The target is an anti-sigma factor antagonist from Bacillota, a type of protein that helps regulate bacterial transcription. The site combines an exposed β-strand near its N-terminus with a neighboring helix, and the binder is a nanobody.

Target sequence: MEVEFISDKDSIRVVLSGEIDEYGAKMVRADIDDVIENTRDLRSMIFDMKNVTFIDSTGLGFVLGRYKKLRNRHAELLLANVPRQVDKVFCASGVYRFVPIVE

Starting nanobody: QVQLVESGGGLAQAGGSLRLSCAASGRTSIIQITAWFRQPPGKEREFVAAGTSDGYSTYYADSVKGRFTISRDNAKNTVYLQMNSLKPEDTAVYYCAASRTRGFSNLEDFDYWGQGTQVTVSS

Predicted complex (target, then binder):
């Protein structure tokens, strides 16, 4: 799993690539959390999922955990380019009740 | 005890491409992040891109998104900056920097710096 951060004023786009599971999330989670905690004036973070190939229950916890961290900093998490396989998981798990999709 | 040497700078036309290289030597195993900065004429140095040594995480400034790509070859201890769709405003001295600390929160306080390589983009 790889991550690209792209800053844009008060938002950061996070392009996620590969499988979002326990192994893939470990180091990338720390880098994302560092960006959330230390970016001044952050209002939104966009998870761009166009290159995500797989997500499991650990990956759902990862997404919801980042939602909570951003909310505690008065910022929002948004989803973009959600692939069909990931969309099925998000629908079934209720993720869209908390984390809106913008594309 | 880390030395960084940039190469690959030069003259390019607008819309063209260049690839910069940053070769690291010495105690390279302590490097957690390598980054590119640039100093345009008459302006302060600004952040361009960074990547972690394991290659899993990268960070780009908005001004270069979609045009520049940071990459690495760990066998050569070299980090690259592929610069596509060059603009005259990309004209600057480009610096490689390295940090012993993982994380993107302190992008302006790097432990090691190269000497810089000039990039000039003409219309």

Residues are numbered sequentially along each chain, not by an antibody convention. All structures and binding outcomes here are computed predictions, not measurements.

At the start, the nanobody's Tyr56, Thr58, Tyr60 and Asp62, running from CDR2 into the framework, pair backbone to backbone with target Val3, Phe5 and Ser7. Its Ser57 and Tyr59, along with Arg102, Phe104 and Ser105 in CDR3, reach the target helix. Each design is built on and compared with the best so far, called the reference, which is initially the starting nanobody.

## Design 1

Tyr59→His/Phe104→Asp is predicted to be severely damaging. In the reference, both aromatic rings rest against target Phe5 and Val35, and the variant has no reliable pose. Histidine offers less nonpolar surface, and aspartate would bring negative charge near target Asp31 and Asp34, so either could be responsible.

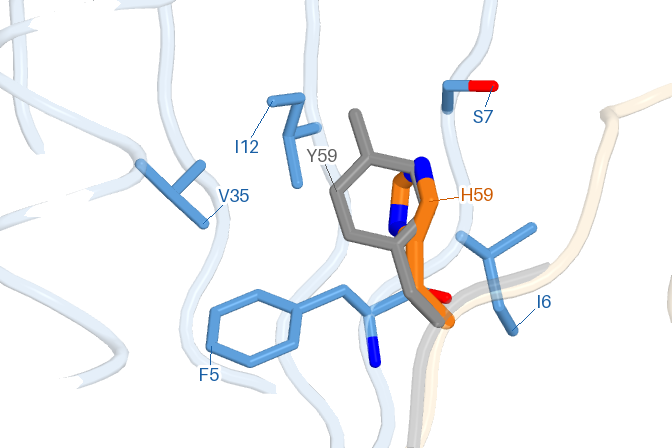
Tyr59→His overlaid on the reference pose near target Phe5, Ser7 and Val35, with the old side chain gray, the new one orange and target residues blue. The close-ups each come from a single predicted structure, whose polar contacts are dashed; the discussion ignores those that don't recur across predictions.

## Design 2

Thr58→Ala/Tyr59→Val underperforms by a wide margin in silico and cannot be placed with confidence. Thr58 bonds to target Val3 and Phe5 through its backbone, which alanine retains, although alanine favors strands less. Valine probably cannot span target Phe5, Ser7 and Val35 as Tyr59 does.

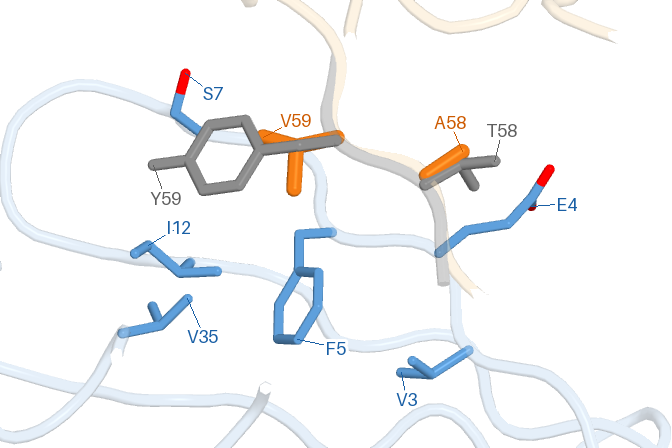
Thr58→Ala/Tyr59→Val on the reference pose, near target Val3, Phe5 and Val35.

## Design 3

With Tyr56→Phe/Ser57→Leu, the nanobody is predicted to bind far more weakly. No dependable pose emerges. Phenylalanine could still make Tyr56's backbone bond to target Val3, whereas leucine cannot replace Ser57's hydrogen bond to target Asp31. That makes position 57 the likelier cause.

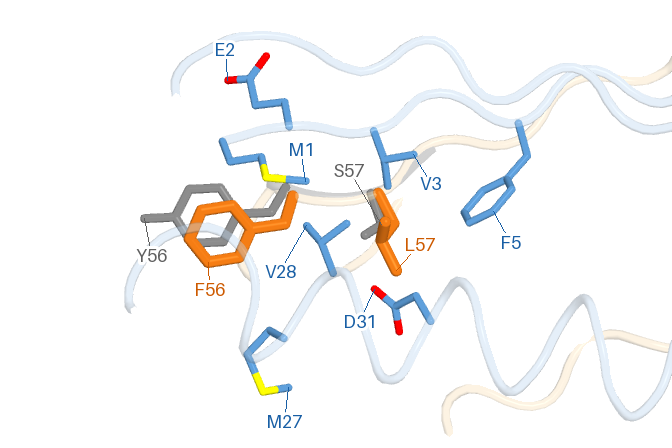
Tyr56→Phe/Ser57→Leu on the reference pose, near target Val3, Met27 and Asp31.

## Design 4

Ser57→Met/Arg102→Leu also underperforms heavily in silico, leaving the binding mode uncertain. Target Asp31 normally takes a hydrogen bond from Ser57 and a salt bridge from Arg102. Two nonpolar replacements would leave its carboxylate without either partner, a costly arrangement inside an interface.

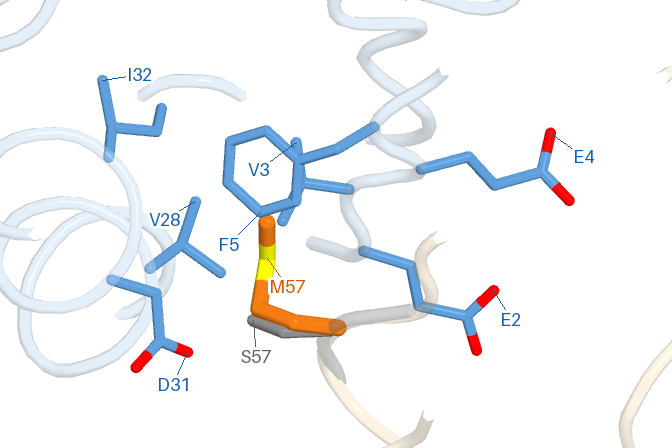
Ser57→Met on the reference pose, near target Phe5, Val28 and Asp31.

## Design 5

Thr58→Lys/Leu107→Phe outperforms the reference in silico. Lys58 keeps the backbone bonds to target Val3 and Phe5, while CDR3 position 107 has no stable target contact before or after. Arg102 gains packing against target Asp31, but Tyr59 loses target Ser7, and Phe104 loses target Phe5 and its backbone bond to Asp34.

These contacts do not explain the gain, though lysine may suit the acidic target strand. Both substitutions carry forward as the new reference.

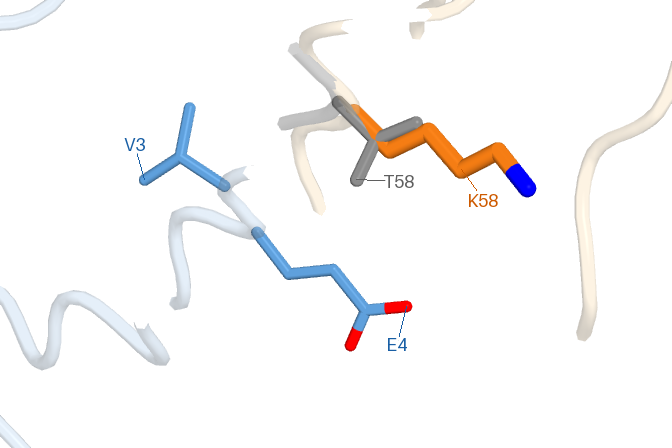
Thr58→Lys beside target Val3 and Glu4.

## Design 6

Ser57→Gly/Gly103→Phe is predicted to be highly damaging, and no trustworthy pose is found. Glycine removes the hydroxyl with which Ser57 engages target Asp31. In CDR3, Gly103 only grazes target Asp34 and Asn38, and a phenyl ring may crowd that polar stretch of helix.

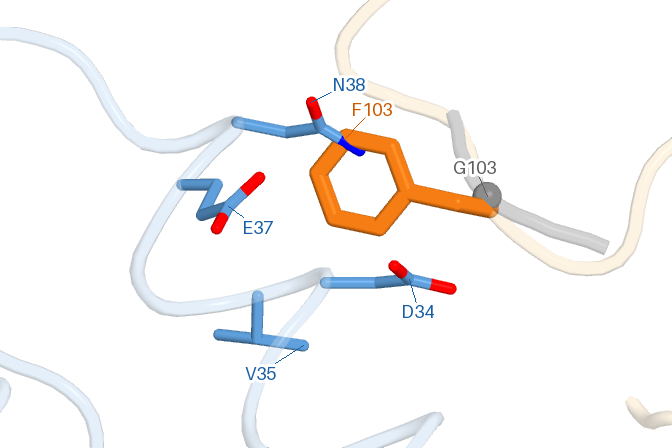
Gly103→Phe on the reference pose, near target Asp34, Glu37 and Asn38.

## Design 7

Tyr56→Arg/Gly103→Ser is predicted to bind much more tightly. Arg56, like the reference's tyrosine, bonds to target Val3 through its backbone and lies against Met27. Ser103 turns a glancing contact into a hydrogen bond with target Asp34. Tyr59 and Phe104 recover the contacts lost in design 5, while Arg102 gives up its extra packing on target Asp31.

A small donor suits the helix's aspartate, and arginine may complement the site's negative charge, but their contributions cannot be separated. This design becomes the reference.

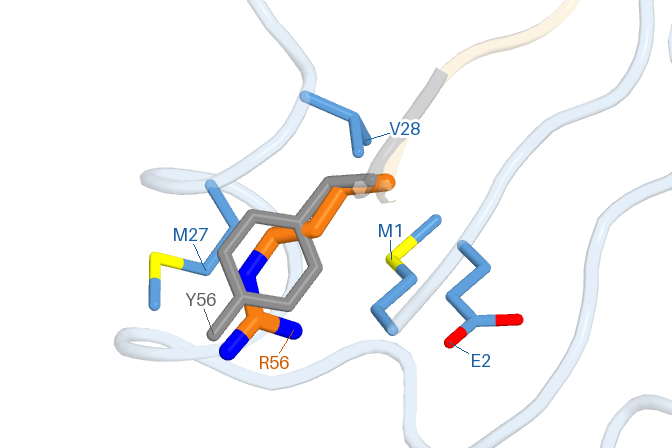
Tyr56→Arg near target Met1, Glu2, Met27 and Val28.

## Design 8

Arg56→Tyr/Ser105→Leu falls far behind the reference in silico and has no settled pose. Tyrosine has already made position 56's contacts with target Val3 and Met27 in an earlier design. Suspicion therefore leans toward Leu105, which may be too bulky where serine sits against target Asn38.

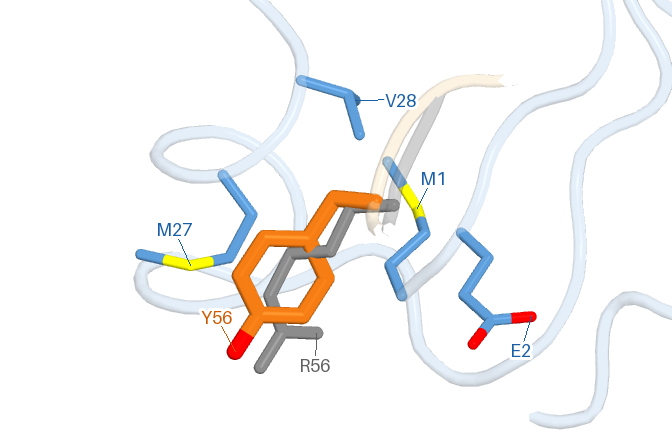
Arg56→Tyr near target Met1, Glu2 and Met27.

## Design 9

For Arg102→Ser/Ser105→Ala, predicted binding is much weaker. Ala105 still rests against target Asn38, but Ser102 merely brushes target Asp31 and Asp34, and the salt bridge to Asp31 is gone. Losing the long, positively charged side chain is the most plausible explanation.

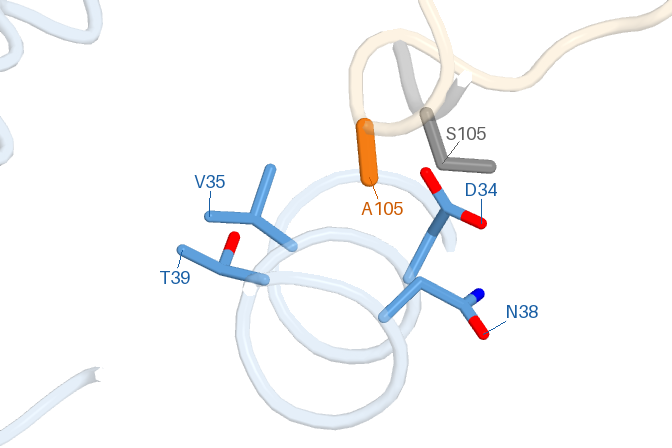
Ser105→Ala near target Asp34, Val35 and Asn38.

## Design 10

Arg56→Gly/Ser105→Tyr is predicted to be very damaging, with no credible placement on the target. Glycine gives up the packing against target Met27 and may loosen the backbone that pairs with Val3. Tyrosine again puts bulk where serine meets target Asn38.

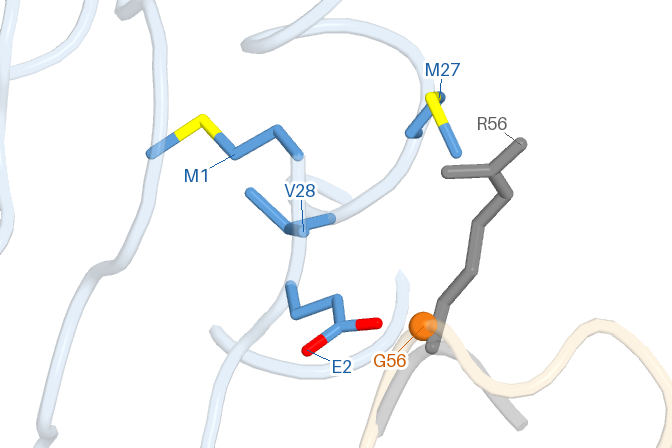
Arg56→Gly near target Glu2, Met27 and Val28.

## Design 11

Ser57→Phe/Tyr59→Leu greatly underperforms in silico, and its pose is unresolved. Phenylalanine offers target Asp31 no hydrogen bond, while leucine lacks the broad ring that covers target Phe5, Ser7 and Val35. Being hydrophobic is apparently not enough for this pair of positions.

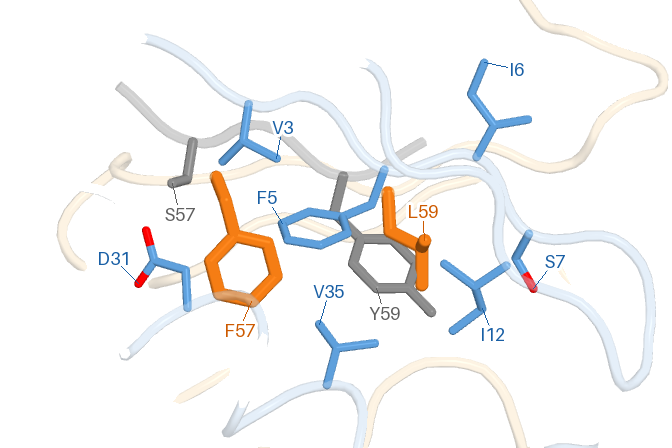
Ser57→Phe/Tyr59→Leu near target Phe5, Ser7, Asp31 and Val35.

## Design 12

Gly55→Tyr/Lys58→Gln is predicted to weaken binding sharply. No reliable complex results. Gly55 in CDR2 scarcely reaches target Glu2, but may allow a turn that tyrosine would strain. Glutamine could keep Lys58's backbone bonds to target Val3 and Phe5, though it removes a positive charge.

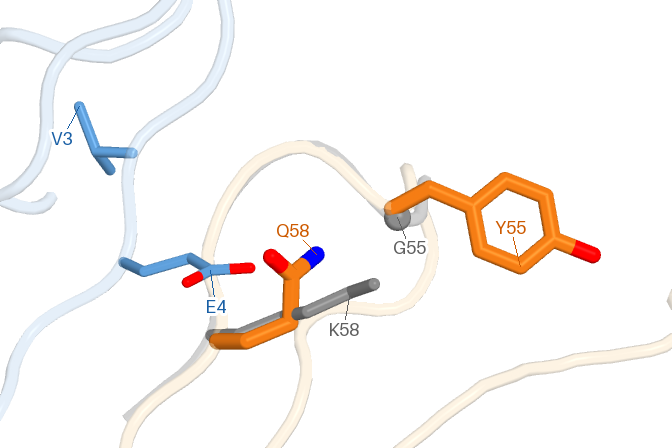
Gly55→Tyr/Lys58→Gln on the reference pose, near target Val3 and Glu4.

## Design 13

A large loss in predicted binding follows Lys58→Phe/Tyr59→Glu, again without a dependable pose. Phenylalanine could in principle preserve the strand pairing at position 58. Glutamate, however, would press a charge against target Phe5 and Val35 in place of a ring, and the pair makes the binder more negative opposite an acidic site.

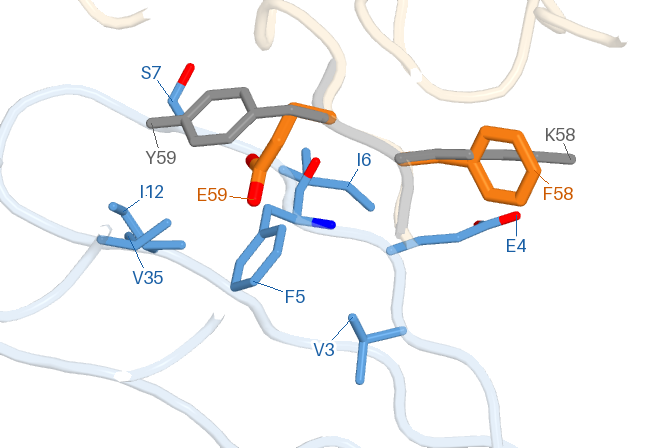
Lys58→Phe/Tyr59→Glu on the reference pose, near target Glu4, Phe5 and Val35.

## Design 14

Arg56→Phe/Arg102→Asn underperforms drastically in silico and cannot be positioned reliably. Phenylalanine might lie against target Met27 as Arg56 does, but neutral asparagine cannot form Arg102's salt bridge to target Asp31. Removing both positive charges may compound the loss.

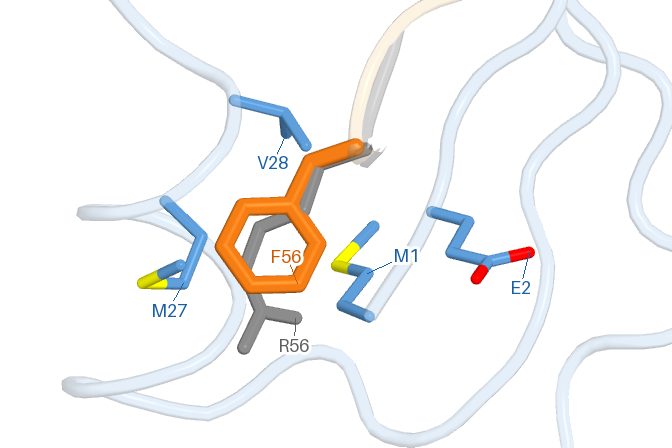
Arg56→Phe near target Met1, Glu2 and Met27.

## Design 15

Arg102→Tyr/Ser105→Ala is predicted to bind far more weakly, with the pose left in doubt. Ala105 maintained the contact with target Asn38 in design 9, which points toward position 102. Tyrosine has length and a hydroxyl, but no charge to pair with target Asp31.

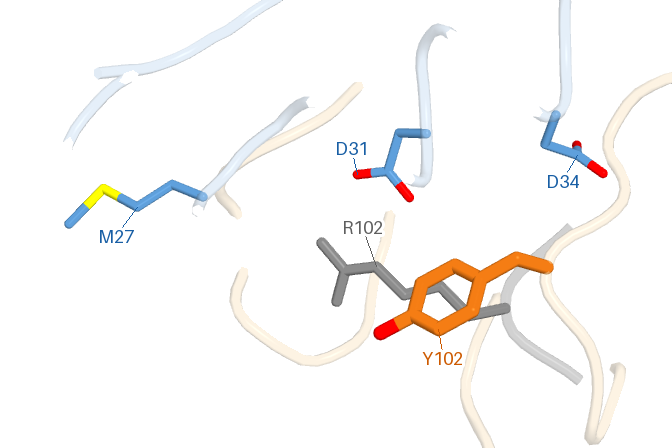
Arg102→Tyr near target Met27, Asp31 and Asp34.

## Design 16

Arg56→Tyr/Lys58→Arg underperforms the reference in silico. Tyr56 preserves the contacts with target Val3 and Met27. Arg58 keeps the strand pairing, adds salt bridges to target Glu2 and Glu4, and lies against Glu4.

The contacts alone would suggest a gain, so they do not account for the result. Exposed salt bridges often contribute little because they compete with water, and here they may fail to offset the loss of Arg56.

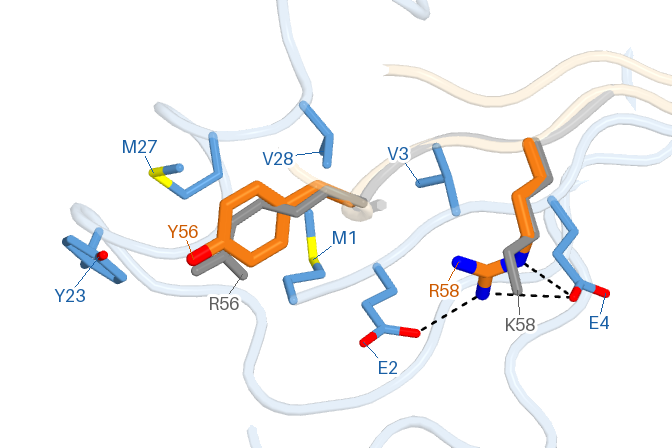
Arg56→Tyr/Lys58→Arg near target Glu2, Glu4 and Met27.

## Design 17

Arg56→His/Tyr59→Val is predicted to bind more weakly. His56 retains the contacts with target Val3 and Met27 and adds a hydrogen bond to the backbone of Met1. Val59 still touches target Phe5 but no longer reaches Ser7 or Val35. This reduced coverage, which design 2 could only suggest, plausibly contributes, as may the lost charge at position 56.

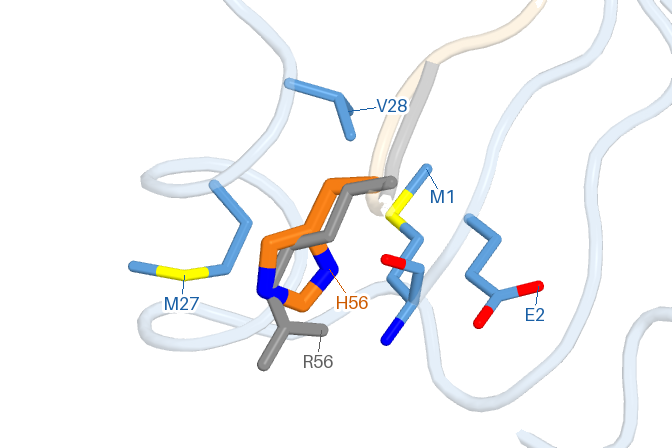
Arg56→His near target Met1, Glu2 and Met27.

## Design 18

Arg56→Pro/Lys58→Arg is predicted to be severely damaging, and no convincing pose remains. Arg58 was compatible with strand pairing in design 16, so proline is the likelier cause. It lacks a backbone NH and restricts the chain just where position 56 pairs with target Val3.

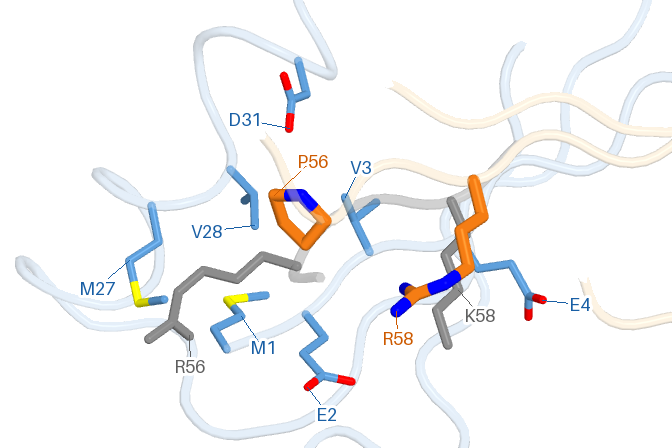
Arg56→Pro/Lys58→Arg near target Val3, Glu4 and Met27.

## Design 19

Arg102→Tyr/Phe104→Met underperforms by a large margin in silico, with no reliable binding mode. Tyrosine again forfeits the salt bridge to target Asp31, and flexible methionine may cover target Phe5 and Val35 less well than Phe104 does. Since design 15 also contains Tyr102 and fares badly, methionine's own effect remains unknown.

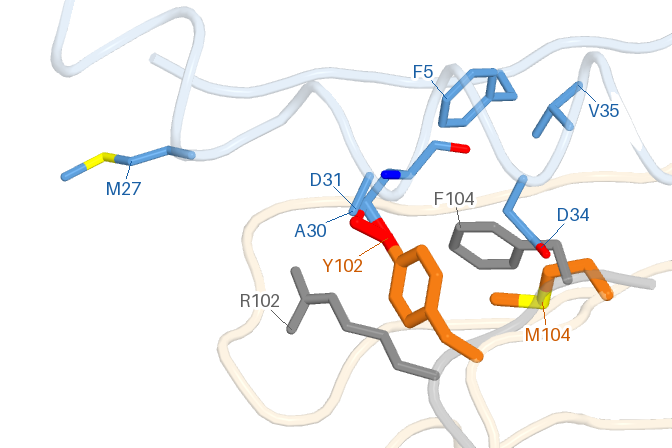
Arg102→Tyr/Phe104→Met near target Phe5, Asp31 and Val35.

## What the predictions favor

Design 7 is the best overall. It carries Tyr56→Arg/Thr58→Lys/Gly103→Ser/Leu107→Phe, has a confidently modelled interface, and is predicted to bind much more tightly than the starting nanobody.

Final nanobody: QVQLVESGGGLAQAGGSLRLSCAASGRTSIIQITAWFRQPPGKEREFVAAGTSDGRSKYYADSVKGRFTISRDNAKNTVYLQMNSLKPEDTAVYYCAASRTRSFSNFEDFDYWGQGTQVTVSS

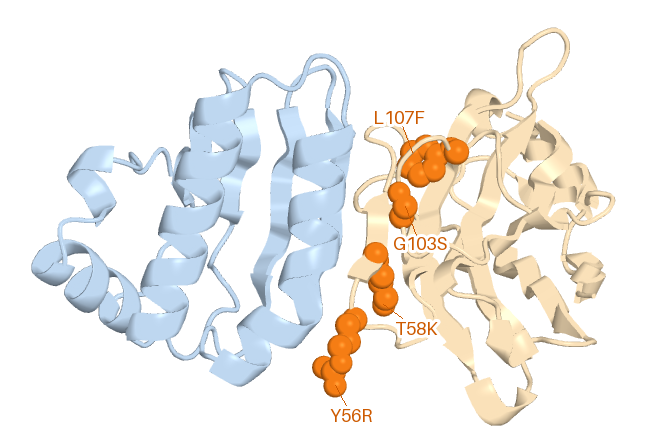
The final complex, with the target pale blue, the binder pale orange and side chains that differ from the start as orange spheres.

Because every design changes two residues, preferences at single positions are inferences. The predictions favor a binder that extends the target's sheet, pairing positions 56, 58, 60 and 62 with target Val3, Phe5 and Ser7. Several side chains preserve this pairing at 56 and 58, with arginine and lysine, respectively, in the best combination. Beside that strand, the aromatic Tyr59 and Phe104 cover target Phe5 and Val35.

The acidic helix favors hydrogen-bond donors and positive charge: Ser57 and Arg102 for target Asp31, and Ser103 for target Asp34. A small residue at 105 fits against target Asn38. Phe107 is retained without any demonstrated role at the interface.

The predictions argue against proline or glycine at 56, bulk at 55, 103 or 105, smaller or acidic replacements for the two aromatic rings, and any substitution that deprives target Asp31 of a partner. Extra salt bridges at the strand's edge do not guarantee tighter predicted binding.